Mutating a nanobody against Enterocin A Immunity

A lysine stands out on a helical face of Enterocin A Immunity from Sharpea, offering a positive charge among leucines, serines and threonines. This protein is the target, and the binder is a nanobody. All structures and effects on binding described here are computed, and none has been measured.

Target sequence: MSRHEEMKSFFKKTLEDQTLIPGVRNIIEKGYNDLNANKDYNRVLLETKIALSELATQNNLGGSGLRFLSEITRLEPSSSVSSMWNFLVKK

Starting nanobody: EVQLVESGGGLVQPGGSLTLSCAASGFTFSILIYAWYRQAPGKKRELVAFIFDDGLIYYMDSVKGRFTISRDNAKNSVYLQMNSLRAEDTAVYYCAALLYGTPSYSWGQGTLVTVSS

Predicted complex (target, then binder):
Amino acid sequence: MSRHEEMKSFFKKTLEDQTLIPGVRNIIEKGYNDLNANKDYNRVLLETKIALSELATQNNLGGSGLRFLSEITRLEPSSSVSSMWNFLVKK
Amino acid sequence: EVQLVESGGGLVQPGGSLTLSCAASGFTFSILIYAWYRQAPGKKRELVAFIFDDGLIYYMDSVKGRFTISRDNAKNSVYLQMNSLRAEDTAVYYCAALLYGTPSYSWGQGTLVTVSS
């Protein structure tokens, strides 16, 4: 299973969690639909992270939302290519 | 309890520069997100920039190219370099942090930035 398919499966599994706050569920569902529509993977993840981080300012993220945000950051770190570049530049 | 302390605000002329700093303390988990927000008089608080621990950075459109966010995890600090300042940047700037163990932001008290002739 490709890394992108693992991410889609994680979105799908998370949407089965009945404890998601409705705003969090809506954001994750939009991201999942966009991934299934083959929209730009990195842009979908970025938009999902931004939207979830803003819900946290309103105390509307919840424990399940924080766990999801943390896991998608760990599973697909935005700096994976950047980490290799930083190593090569030695800074 | 998490504490965030901003510094570096002040009065500056249009076109000038300021560096805001925020030091975080009083926590046992890593900080997932540092953010800068601002609130001008009579307006809603708005996101200026954020930086994730994985290096993801986002800026609001009106500050792109003028503001730079950075973080120093060893010092538990986040910075906002503000260049080419405009009157519309006048606001109280708030540091915020989201920790892995707490599903809501912790907020600083704010630092005033005034851009005026």

At the start, the binder's CDR2 loop pairs D54 with that lysine, target K49. CDR1 meets target L69, CDR3 reaches from A56 to S70, and framework residues lie against target E54 and T57. Each round mutates the baseline, meaning the best design so far.

Q: What does L32K, in CDR1, do to the starting design?

A: Predicted affinity decreases. The leucine rests against target L69, while the lysine variant has no reliable pose. A charged group probably suits that nonpolar neighbor poorly, and L32 stays.

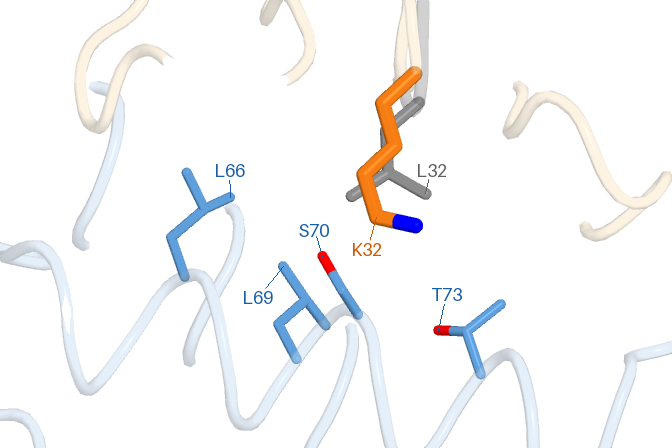
L32K near target L66, L69, S70 and T73, with the old side chain gray, the new one orange and target residues blue. Each close-up shows one of several predicted models, with close polar atoms joined by dashes; a bond that most other predictions lack is treated as absent in the text.

Q: How does the CDR3 pair Y100D/S104Y fare?

A: It brings a large predicted loss and is dropped. In the baseline, Y100 lies against target S70 and S104 hydrogen-bonds to target N59. The variant cannot be placed with confidence. Losing a ring at one position or adding one at the other could be responsible.

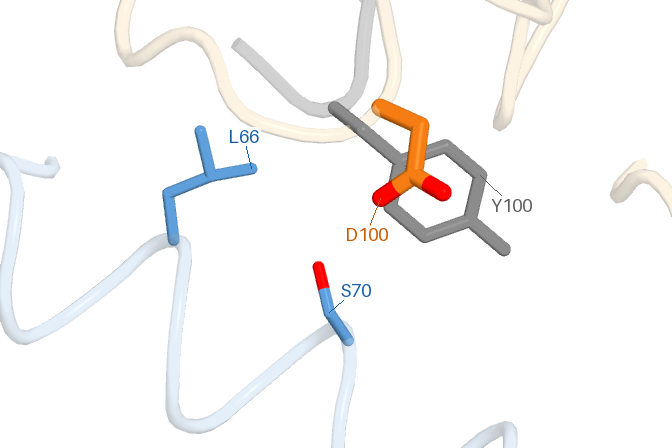
Y100D beside target L66 and S70.

Q: What follows from L32S/L56Q, in CDR1 and CDR2?

A: The pair underperforms in silico, so the start remains the baseline. Binder L32 covers target L69, and binder L56 meets target L46, K49 and S78. With both made polar, no dependable complex emerges. Lost hydrophobic contact is plausible, but the two effects cannot be separated.

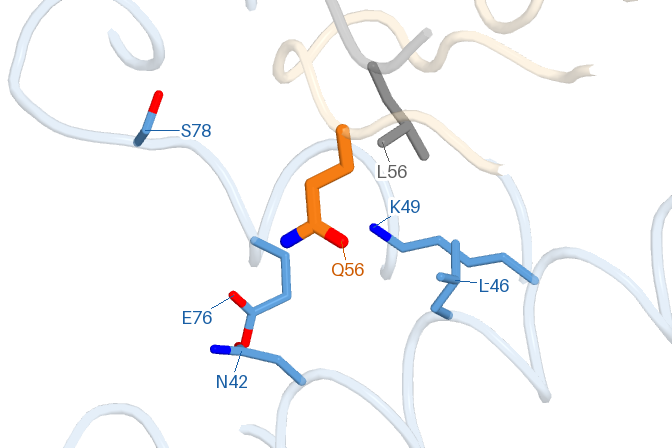
L56Q among target N42, L46, K49, E76 and S78.

Q: What is the effect of I33L, in CDR1?

A: Predicted affinity increases, and I33L enters the baseline. Isoleucine only grazes target S53 and L69, and leucine grazes just S53, so the benefit seems indirect. Binder L32 now also reaches target S70 and T73, and binder Y58 reaches target L46. That may outweigh what is lost: the contacts of binder D54 and L56 with target S78, and the packing of binder S104 against target N59.

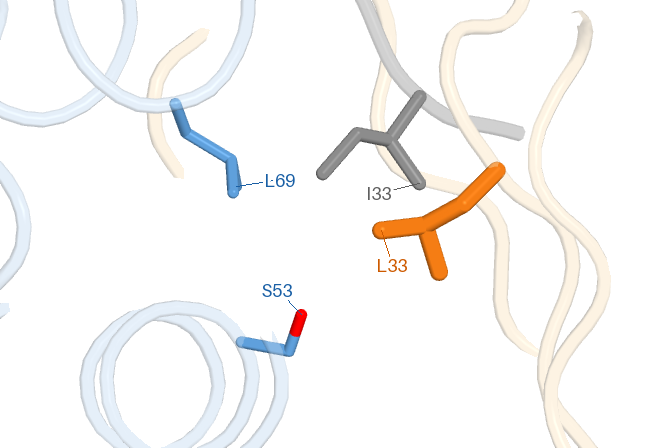
I33L beside target S53 and L69.

Q: How does P103Q, in CDR3, compare with this baseline?

A: It is expected to hurt greatly and is not kept. The proline sits against target G62 and L66, whereas the glutamine variant's placement is uncertain. Glycine has no side chain, so a compact ring can approach it closely, and proline may also hold the loop in shape.

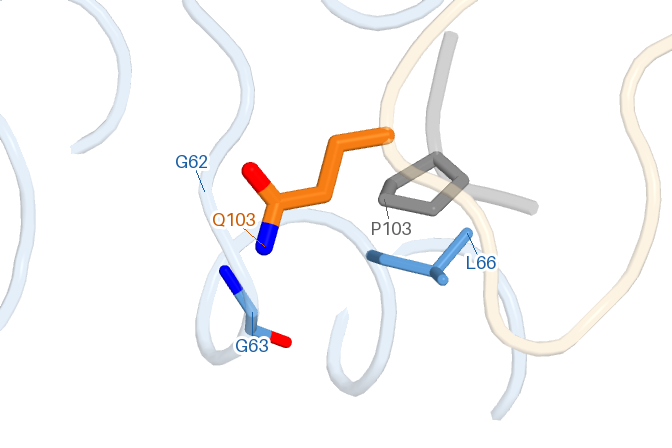
P103Q near target G62, G63 and L66.

Q: What happens with L33N, back in CDR1?

A: Predicted affinity is about the same, and L33 stays. Asparagine turns a glancing contact with target S53 into a hydrogen bond. Binder F50 gains contact with target E54, while binder F52 leaves target L69. A polar group gives up bonds to water on entering an interface, which may cancel the benefit of the new bond.

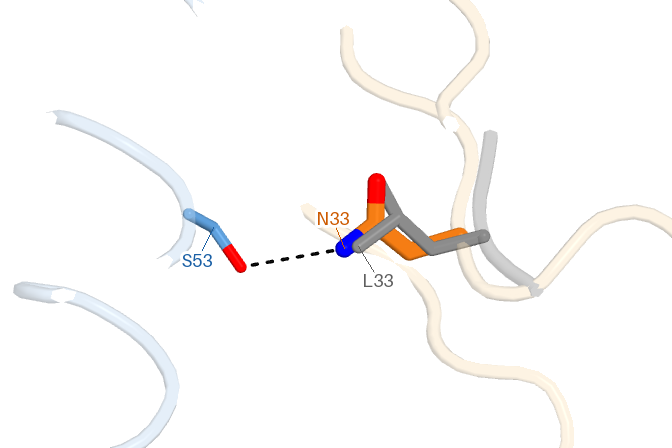
L33N beside target S53.

Q: What comes of Y100Q/S104F, in CDR3?

A: Predicted affinity decreases sharply, and the baseline stands. Binder Y100 leans on target S70, while S104 by now only brushes target A56 and N59. The variant yields no trustworthy pose. Glutamine may be a poor substitute for the ring, or phenylalanine may be too bulky for the serine's place.

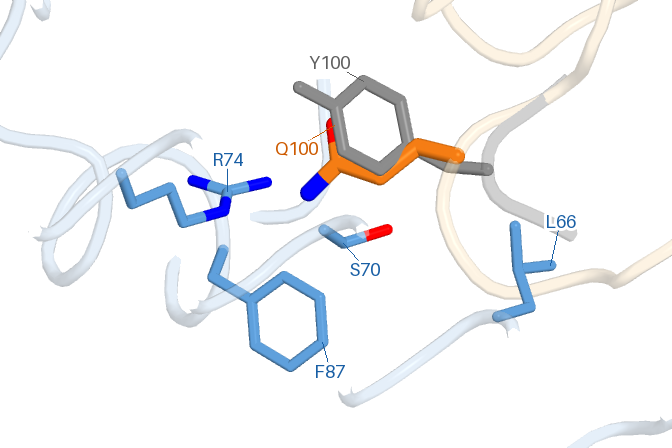
Y100Q with target L66, S70, R74 and F87.

Q: And Y100D on its own?

A: The result is a large predicted loss, so Y100 is retained. With aspartate in place of the ring that meets target S70, no clear binding arrangement is found. This mutation is damaging without any change at 104, which suggests that the spot favors a broad, uncharged side chain over a short acid.

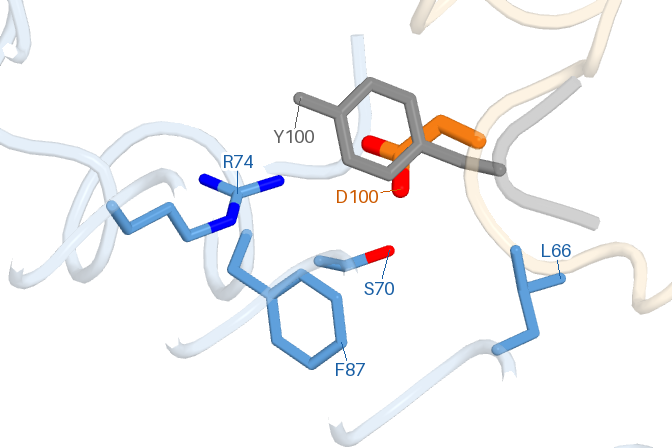
Y100D with target L66, S70, R74 and F87.

Q: How does D54E/L98I, in CDR2 and CDR3, turn out?

A: It underperforms badly in silico and is set aside. Binder D54 forms the salt bridge to target K49 and touches T73, while binder L98 fits against target A56 and L66. Both mutations preserve chemical character, yet the pose becomes unreliable. Geometry may be the issue, since glutamate is longer and isoleucine branches nearer the backbone.

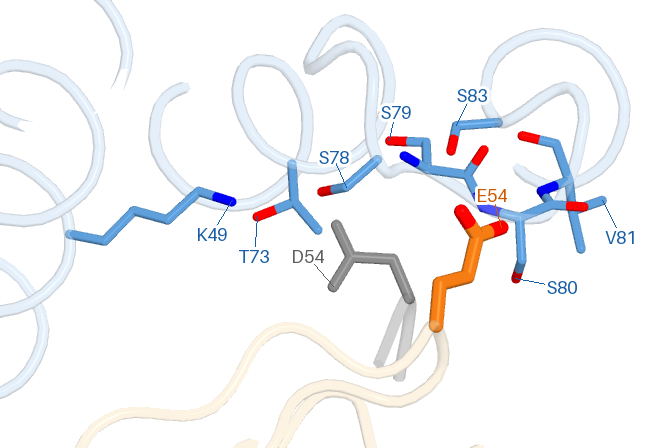
D54E among target K49, T73, S78 and S79.

Q: What does D53N/Y105S, in the same two loops, do?

A: Predicted affinity decreases steeply, and neither mutation is kept. Binder D53 hardly reaches target T73. Y105 spreads over target S53, A56 and T57 and hydrogen-bonds to the backbone of S53. The tyrosine has more to lose, but with paired mutations and no credible pose, the cause remains open.

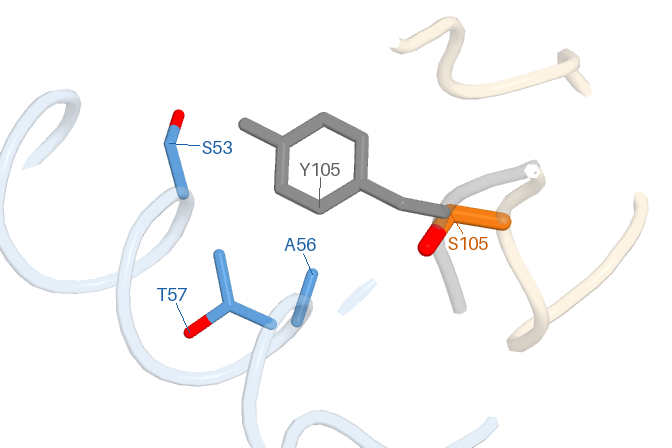
Y105S near target S53, A56 and T57.

Q: Where does the CDR3 pair L98W/Y105K rank?

A: Far below the baseline, as a large predicted loss. Both original residues contact target A56, with L98 also on L66 and Y105 on S53 and T57. The variant has no convincing placement. Tryptophan may crowd this patch, or lysine may bring a charge that finds no partner.

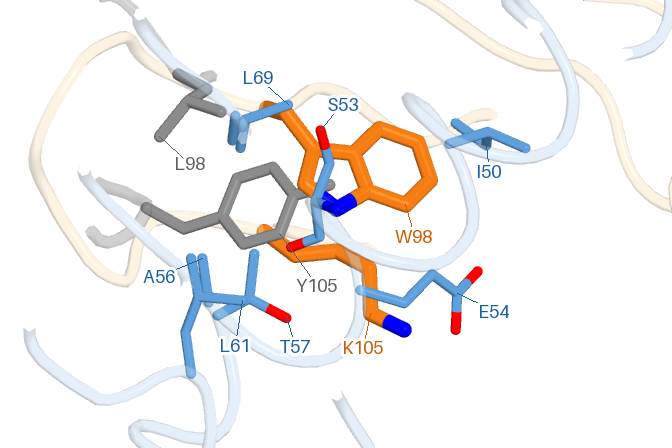
L98W/Y105K among target S53, E54, A56, T57, L61 and L69.

Q: What about L56I/L98Y, in CDR2 and CDR3?

A: This pair is expected to hurt severely and is discarded. The leucine at 56 meets target L46 and K49, and the one at 98 meets A56 and L66. Their replacements' contacts cannot be read reliably. Each variant at 98 fares poorly, hinting that leucine fits best, although each carries a second mutation.

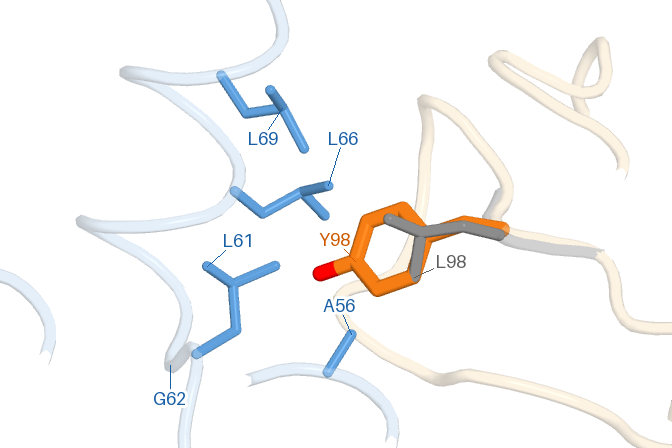
L98Y with target A56, L61, G62, L66 and L69.

Q: How does the design respond to F52Q/Y58F, in CDR2?

A: It underperforms in silico by a wide margin, leaving the baseline unchanged. Binder F52 spans target K49, L69 and T73, and binder Y58 covers target L46 and I50. No firm pose is found for the variant. Removing the ring at 52 is chemically more drastic than removing the hydroxyl at 58, but either could matter.

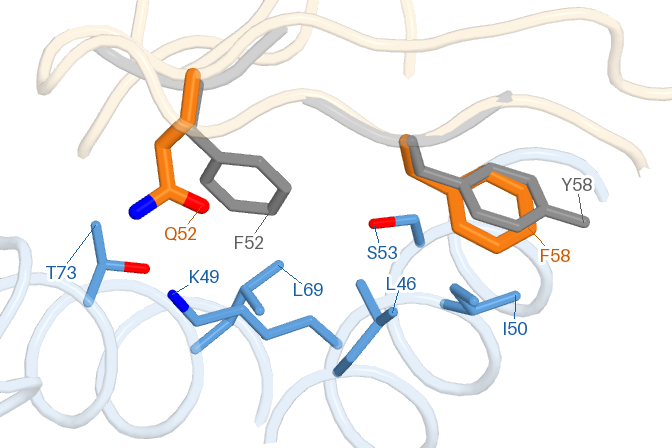
F52Q/Y58F among target L46, K49, I50, S53, L69 and T73.

Q: What is the outcome of F50N/G101T, in CDR2 and CDR3?

A: It is a predicted gain, and both mutations are carried forward. Binder F50 rests on target I50, whereas asparagine only skims I50 and S53. Position 101 just brushes target L66 before and after. Binder F52 shifts from target L69 to I50, and binder Y58 loses target L46. These contacts do not readily explain the gain.

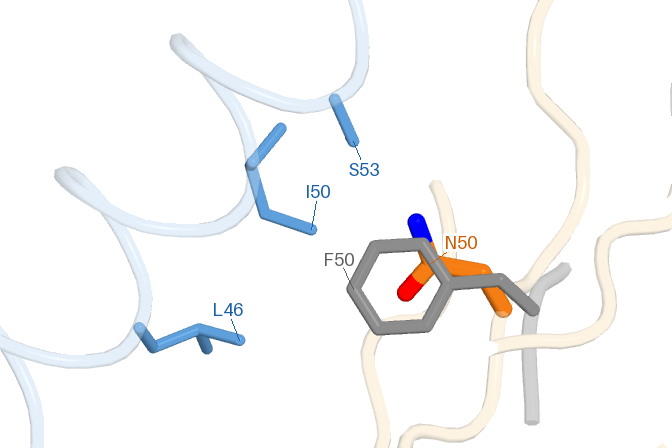
F50N near target L46, I50 and S53.

Q: What results from L56T/Y105T, again in CDR2 and CDR3?

A: The pair outperforms the baseline in silico and replaces it. Position 56 trades packing against target L46 and K49 for a hydrogen bond to K49. T105 gives up the tyrosine's contacts with target S53 but still lies against T57. It hydrogen-bonds to the backbone of target A56 and T57, and its own backbone also bonds to that of A56. Binder F52 loses target I50.

The new hydrogen bonds plausibly repay the lost packing, though neither mutation can be credited alone. Position 105 evidently does not require a ring, so small size alone is unlikely to explain the round containing Y105S.

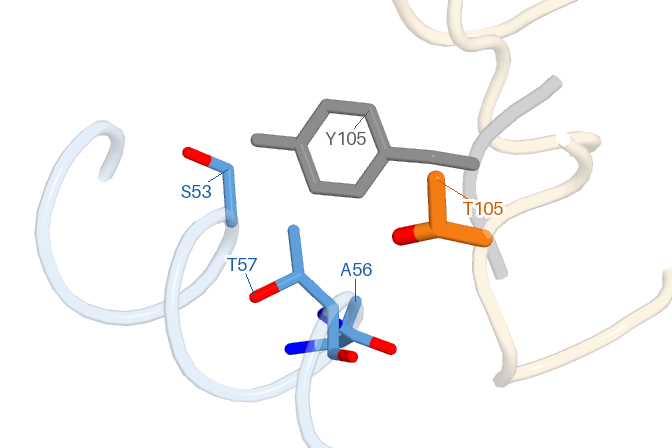
Y105T near target S53, A56 and T57.

Q: How does L32P, in CDR1, fare?

A: Predicted affinity decreases greatly, so leucine remains. L32 lies across target L69, S70 and T73, and the proline variant cannot be positioned reliably. Proline has less reach and restricts the backbone, so it may both uncover this patch and distort the loop.

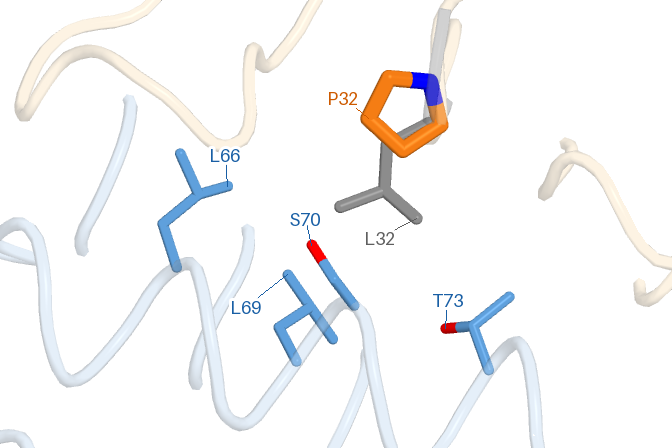
L32P with target L66, L69, S70 and T73.

Q: What does P103Y do in CDR3?

A: It gives a large predicted loss and is rejected. The proline's fit against target G62 and L66 gives way to an uncertain pose. Since glutamine and tyrosine both do poorly here, the position probably depends on proline's compactness or rigidity.

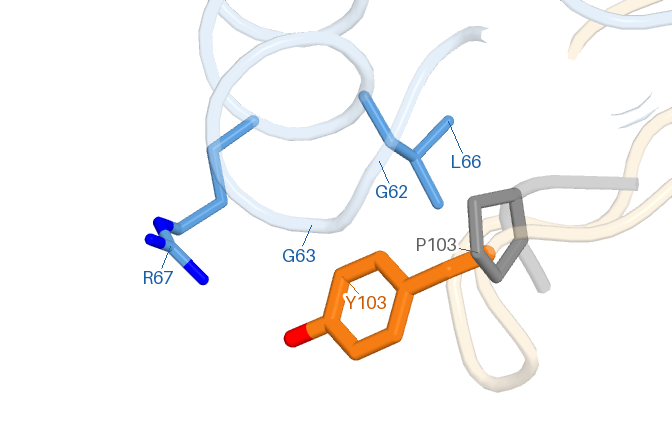
P103Y near target G62, G63, L66 and R67.

The best design overall carries I33L/F50N/L56T/G101T/Y105T. It far outperforms the start in silico, and its interface is modelled with confidence.

Final nanobody: EVQLVESGGGLVQPGGSLTLSCAASGFTFSILLYAWYRQAPGKKRELVANIFDDGTIYYMDSVKGRFTISRDNAKNSVYLQMNSLRAEDTAVYYCAALLYTTPSTSWGQGTLVTVSS

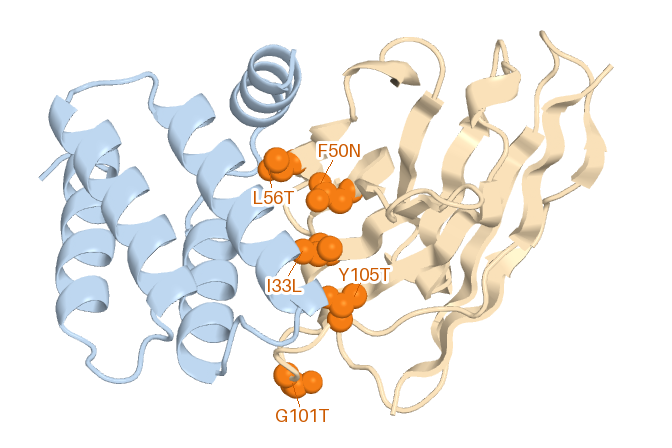
The final complex, with the target pale blue, the binder pale orange and side chains that differ from the start as orange spheres.

Against this target, the predictions favor uncharged, well-fitted side chains over target G62, L66, L69, S70 and T73. Single mutations support leucine at binder position 32, tyrosine at 100 and proline at 103. Paired mutations suggest keeping leucine at 98 and the aromatic residues F52 and Y58, which meet target K49 and I50.

Around that patch, the predictions favor short polar side chains on the binder: D54 and T56 for target K49, S104 for target N59, and T105 for the backbone of target A56 and T57. Framework Y37 and W107 also contact target T57, though neither is varied. Position 33 does equally well with leucine or asparagine. The changes to avoid are lysine or proline at 32, aspartate at 100 and larger residues at 103. With less certainty, the same goes for bulky rings at 98 or 104 and a longer acid at 54.